A lone glutamate is the only charged side chain in the largely helical, hydrophobic site that a 69-residue minibinder covers on this phasin family protein. All structures and effects on binding are computed, and none has been tested experimentally.

Target: MEFKDFIESWKAFYKMGFSVGKTNLELTKLAMDSFASMYELYVRQFLPSEVSENIKKSMNLYMESQSRVFENFKRLMDQLEKQSDEIFDRIIELGKKTSPEGAKK

Starting binder: SPKIDALLNETKAKNDVFKAKIRATKKALKSGKVSNEKILKMYASAVDASDSAVKTAIQFGAEIIKEAN

Predicted complex (target, then binder):
Amino acid sequence: MEFKDFIESWKAFYKMGFSVGKTNLELTKLAMDSFASMYELYVRQFLPSEVSENIKKSMNLYMESQSRVFENFKRLMDQLEKQSDEIFDRIIELGKKTSPEGAKK
Amino acid sequence: SPKIDALLNETKAKNDVFKAKIRATKKALKSGKVSNEKILKMYASAVDASDSAVKTAIQFGAEIIKEAN
């Protein structure tokens, strides 16, 4: 495999890695949201209205906080992907300028 | 290479199935009309799709390394 083909293949690999990774992040958030909702509904059945309402408020705050955490992770992944794209694109561009035709003559 | 291209395309396809299962599970959860047992089965199906996509992505990376040697 030539160096340029390896670099282009590796770029495709890490971009697919970020795509699959972001999808798994969504799966994890879905699991946490689903568990929180099922737990809240179950526990509230056995409690007085005032306590039940406080649990609902607390669960909403928890879910909002978790949503911010997951959005921050997604932003970090997007930033890392963008930075990696810039680095690999520079490497690819340098390979064109130092092509075997230019380098060996 | 044909092998690397095939693995990339297969990984894309499996990740699309994975995304679709997540969307279906989210919709079912938000509807409030799907039993907890069904939601858990839908989530398990999404986990299987994740496993499939990850396995293919690993094979994709492994083939790149193999062909670089």

The binder's first helix runs along the target from M16 to S34, passing that glutamate, E26. Its second helix runs back from target M38 to F6. Each mutant carries substitutions in the binder and is compared with the template, the best design so far.

## Mutant 1

The predicted verdict on A to Q at position 46 with F to T at position 60 is greatly reduced binding. In the template, binder F60 rests on target A12 and F13, while binder A46 grazes target L27. The mutant has no reliable pose. Polar groups may suit these nonpolar surfaces poorly, but neither substitution is isolated.

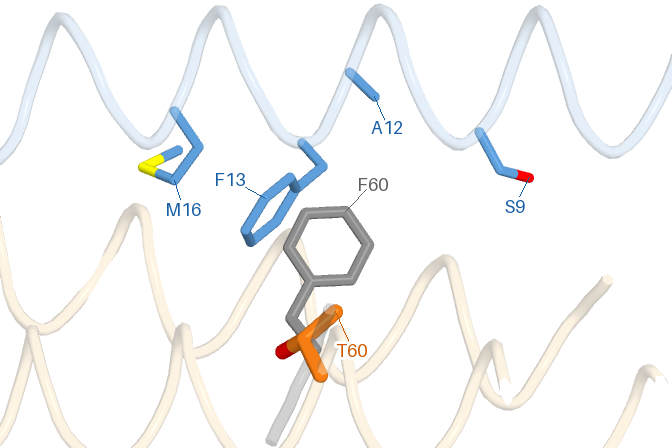
F to T at position 60, overlaid on the template's pose, with the old side chain gray, the new one orange and target A12 and F13 blue. Here and below, any dashes link polar atoms that lie close in one sampled model; the text follows the consensus of the predictions, so the two can differ.

## Mutant 2

With K to I at position 12 and K to L at position 26, the mutant is predicted to bind far more weakly than the template. Binder K12 originally contacts target M16, and binder K26 forms a salt bridge with target E26 while touching L30. Leucine cannot form that bridge, but the mutant's placement is too uncertain to establish a cause.

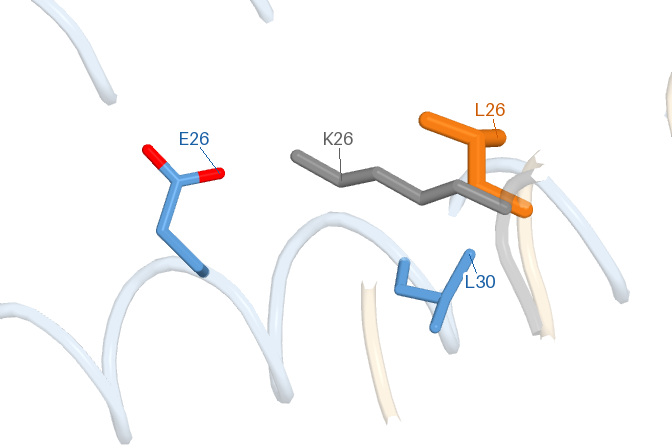
K to L at position 26, overlaid on the template's pose beside target E26 and L30.

## Mutant 3

For F to Y at position 18 with N to K at position 36, the takeaway is that predicted binding deteriorates. Binder F18 lies against target T23, N24 and L27, and binder N36 against target M38. The added hydroxyl or charge may be hard to accommodate, though no dependable pose shows this.

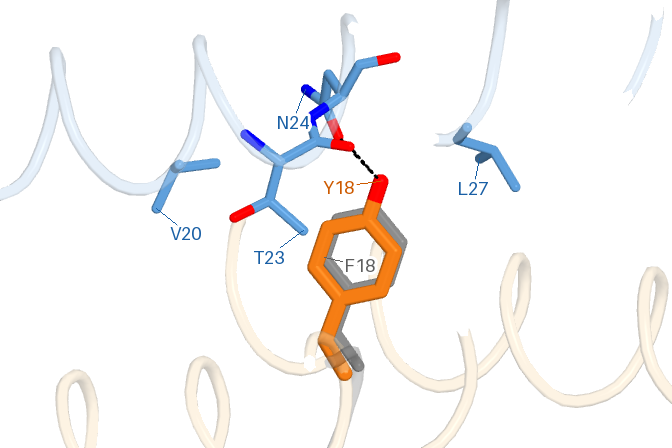
F to Y at position 18 near target T23, N24 and L27.

## Mutant 4

With L to F at position 8 and K to H at position 26, the binder's modeled hold is essentially unchanged. Binder F8 settles against target A12 and M16, which leucine only brushed. Binder H26 keeps the contact with target L30 but loses the salt bridge. Either the bridge matters little or the added packing offsets it. The starting design remains the template.

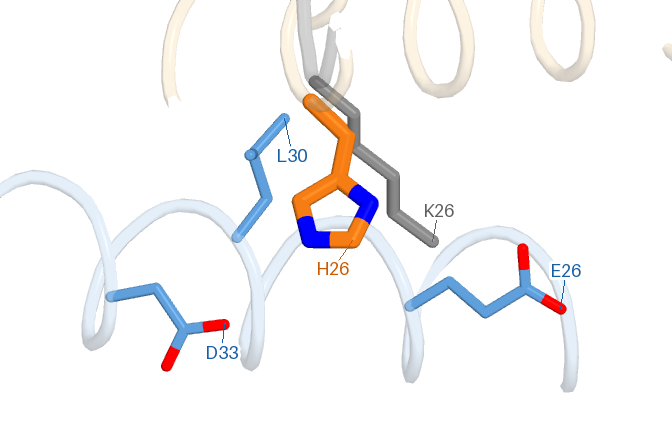
K to H at position 26 near target E26, L30 and D33.

## Mutant 5

The binder receives T to F at position 25 and K to N at position 26. Severe impairment of binding is predicted. Both original residues contact target L30, and the mutant cannot be placed reliably. A bulky ring beside a short polar side chain may fit that leucine poorly.

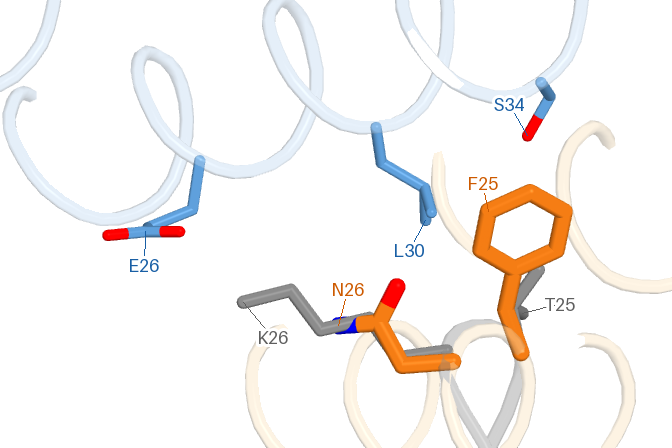
T to F at position 25 and K to N at position 26, overlaid on the template's pose near target E26, L30 and S34.

## Mutant 6

The computed verdict on N to I at position 15 with S to T at position 50 is sharply reduced binding. Binder N15 hydrogen-bonds to target S19 and T23, and binder S50 to target N24. No trustworthy pose emerges, but isoleucine's lack of a polar group is a plausible contributor.

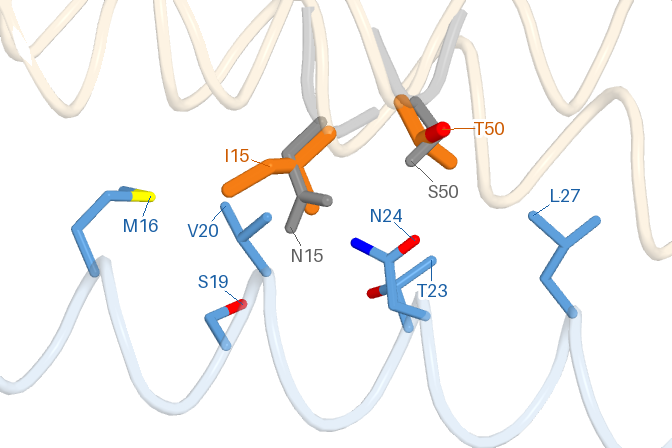
N to I at position 15 and S to T at position 50, overlaid on the template's pose near target S19, T23 and N24.

## Mutant 7

Set against the template, the mutant with K to N at position 19 and E to V at position 67 is a far weaker predicted binder. Binder K19 originally leans on target T23, while binder E67 hardly reaches target M1. The new arrangement is unresolved, and these modest contacts do not explain the loss.

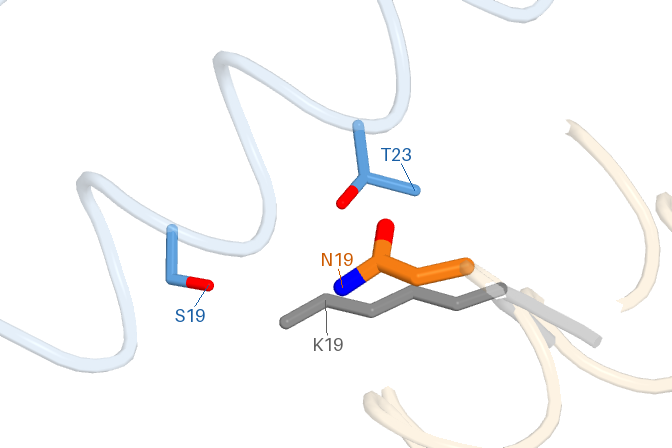
K to N at position 19 near target S19 and T23.

## Mutant 8

For T to I at position 11 with E to R at position 67, predicted binding deteriorates steeply. In the template, binder T11 contacts target M16, and binder E67 sits at the interface's edge. Isoleucine would ordinarily suit a methionine neighbor, and without a credible pose the result remains unexplained.

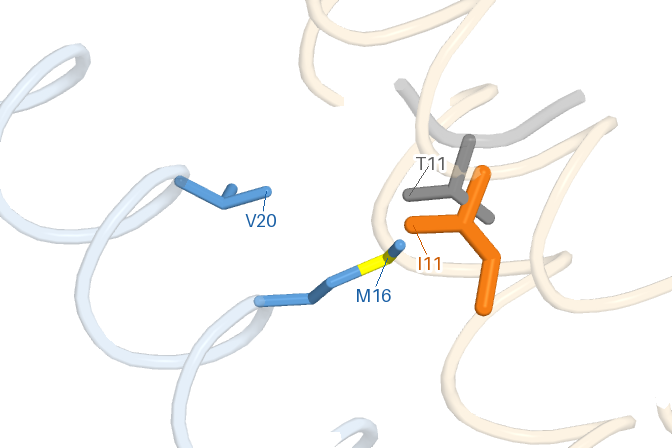
T to I at position 11 near target M16 and V20.

## Mutant 9

With F to M at position 18 and Y to L at position 43, the binder's predicted hold is much stronger. Binder M18 retains target T23 and N24 but releases L27. Binder L43 contacts target L30 and A31, where tyrosine met L27 and A31. Elsewhere, binder L40 gains target F35 and binder A46 closes on target L27, while the salt bridge to target E26 disappears.

Replacing two rings with aliphatic side chains may let the second helix seat more closely, though neither substitution can be credited alone. This mutant becomes the template.

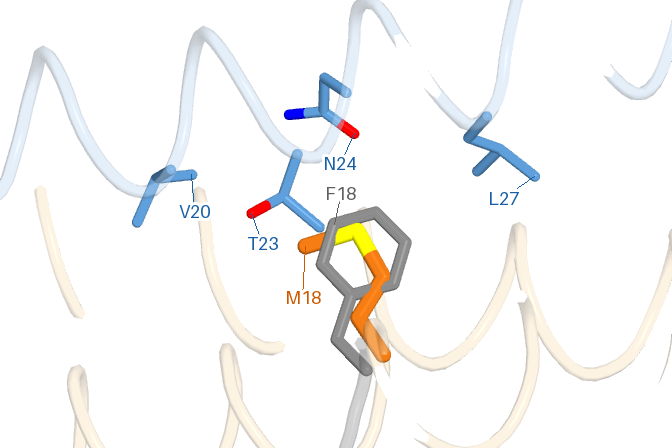
F to M at position 18 near target T23, N24 and L27.

## Mutant 10

The binder takes N to K at position 15 and S to I at position 50. A large impairment follows in modeled binding, with no reliable pose. Lysine may be too long to reproduce the hydrogen bonds to target S19 and T23, and isoleucine's side chain cannot make the one to target N24.

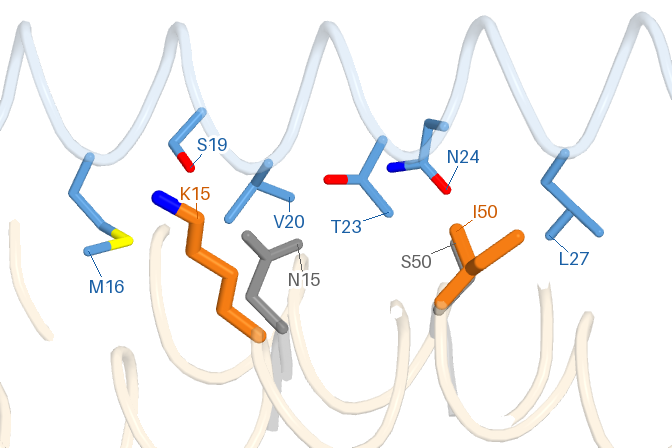
N to K at position 15 and S to I at position 50, overlaid on the template's pose near target S19, T23 and N24.

## Mutant 11

The predicted verdict on N to D at position 15 with F to L at position 60 is roughly unchanged binding. Binder D15, similar in shape to asparagine, preserves the hydrogen bonds to target S19 and T23. Binder L60 keeps target F13 but gives up A12, which binder L8 picks up. Conserving these roles may explain the tolerance. Neither substitution is carried forward.

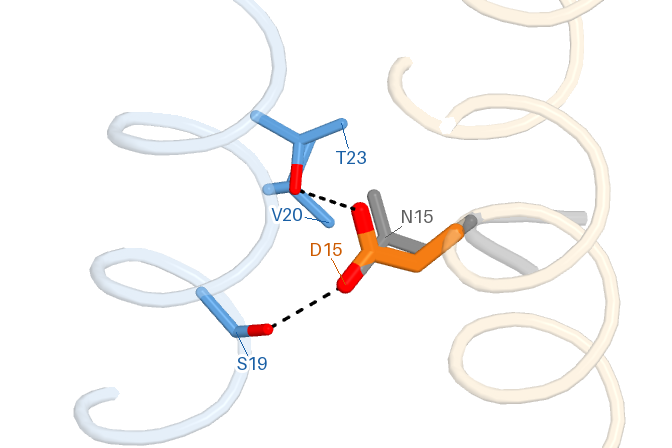
N to D at position 15 near target S19, V20 and T23.

## Mutant 12

The mutant with M to R at position 18 and T to K at position 25 is expected to bind much more weakly than the template. Binder M18 had contacted target T23 and N24, and binder T25 target L30. The new pose is uncertain, but burying positive charges against these uncharged residues is probably costly.

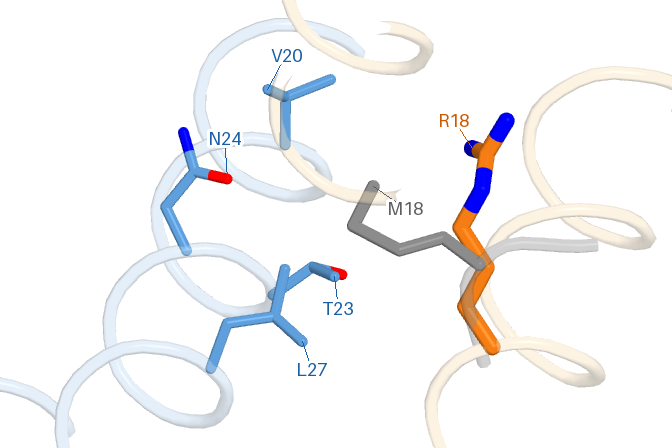
M to R at position 18 near target T23, N24 and L27.

## Mutant 13

For V to M at position 47 with A to F at position 57, the takeaway is that predicted binding improves. Binder M47, like valine, only skims target L27. Binder F57 covers target F13, M16 and G17, whereas alanine scarcely reached F13. Binder N15 also gains packing against target T23. The ring plausibly fills space left by glycine's lack of a side chain, although its contribution is not isolated. Both substitutions enter the template.

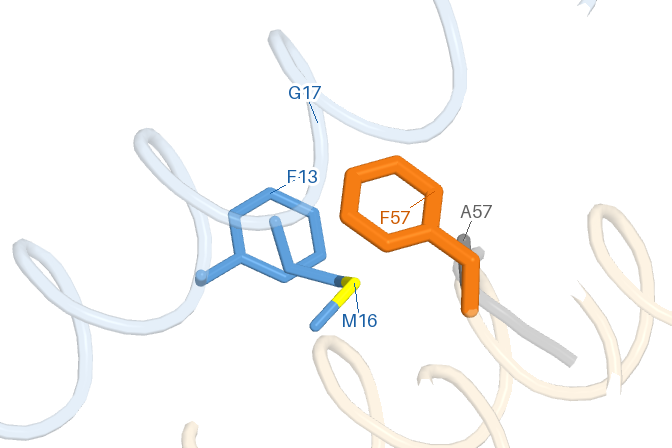
A to F at position 57 near target F13, M16 and G17.

## Mutant 14

With L to F at position 8 and I to Y at position 39, the computed hold is about the same. Binder F8 adds target A12 to its M16 contact, and binder Y39 keeps target M38 while hydrogen-bonding to S34. However, binder I22, L29 and N36 lose target L30, S34 and M38, respectively, perhaps canceling the gains. The template stands.

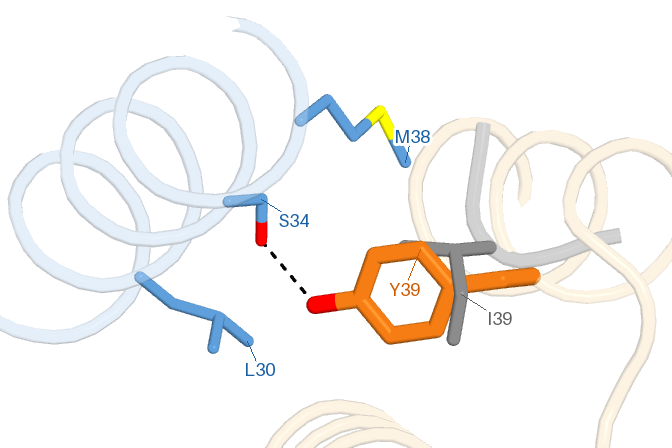
I to Y at position 39 near target L30, S34 and M38.

## Mutant 15

The binder receives T to V at position 11 and G to M at position 61. No net effect on binding is predicted. Binder V11 contacts target M16 as threonine did, and binder M61 lies against target W10 and F13, which glycine barely approached. The extra contact brings no evident benefit, and neither substitution is kept.

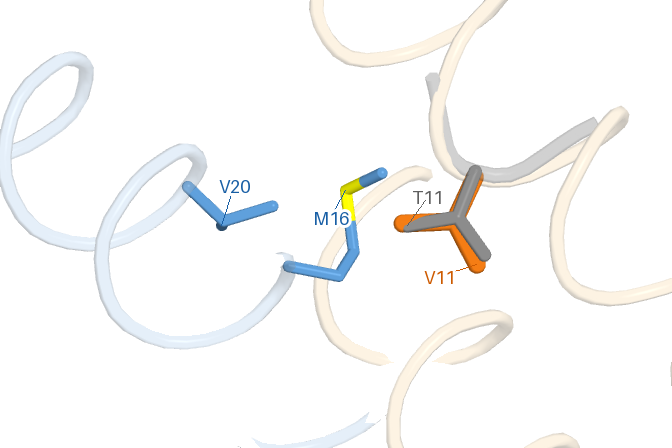
T to V at position 11 near target M16 and V20.

## Mutant 16

The modeled verdict on F to N at position 57 with F to Y at position 60 is little change in binding. Binder N57 retains target F13 but loses M16 and G17. Binder Y60 keeps target A12 and F13, adds M16 and hydrogen-bonds to the F13 backbone, possibly compensating for the missing ring. The template is retained.

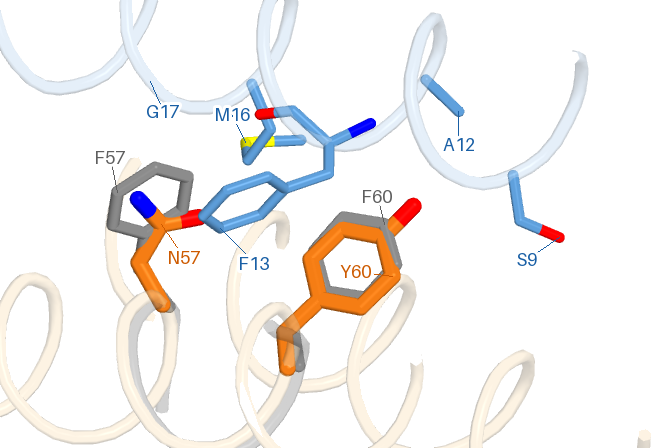
F to N at position 57 and F to Y at position 60 near target A12, F13, M16 and G17.

## Mutant 17

Set against the template, the mutant with I to M at position 22 and L to N at position 29 is predicted to bind about equally well. Binder M22 meets target E26, L27 and L30, as isoleucine did. Binder N29 exchanges packing on target S34 for a hydrogen bond, suggesting that this serine accepts either kind of partner. Neither substitution is adopted.

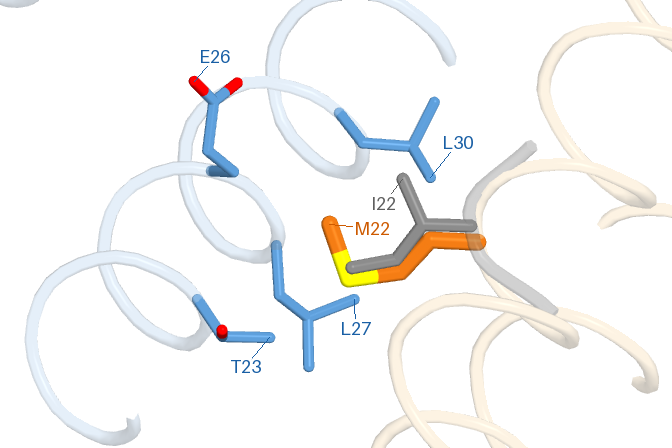
I to M at position 22 near target E26, L27 and L30.

## Overall ranking and target preferences

Mutant 13 ranks best, with predicted binding far above the starting design's. It carries F to M at position 18, Y to L at position 43, V to M at position 47 and A to F at position 57.

Final binder: SPKIDALLNETKAKNDVMKAKIRATKKALKSGKVSNEKILKMLASAMDASDSAVKTFIQFGAEIIKEAN

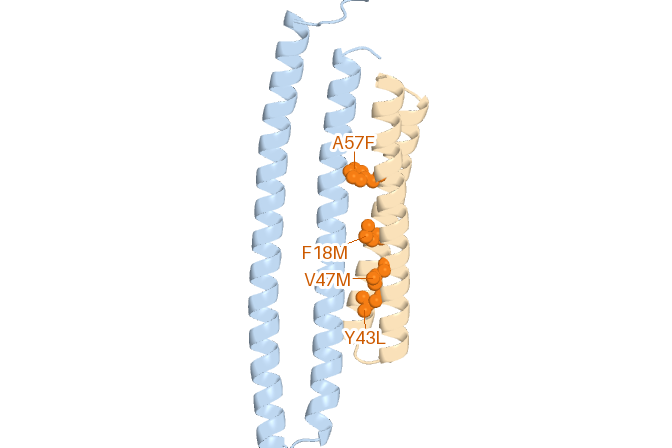
The final complex, with the target pale blue, the binder pale orange and side chains that differ from the start as orange spheres.

The predictions favor hydrophobic packing on both sides of a small polar center. On one side, binder F57, F60 and I64 cover the patch around target F13. Through the middle and toward the other side, aliphatic residues at binder positions 18 and 43 are jointly preferred to the original aromatics, with binder I22, I39, L40 and A46 lining the target from L27 to M38. The polar center appears to suit short hydrogen-bonding side chains: asparagine or aspartate at binder position 15 for target S19 and T23, and serine at position 50 for target N24. A salt bridge to target E26 appears optional.

Because substitutions come in pairs, the cautions are tentative. The predictions disfavor replacing binder N15 and S50 together with bulkier residues, placing positive charges at positions 18 and 25, and making positions 46 and 60 both polar. Extra contacts alone do not guarantee stronger predicted binding.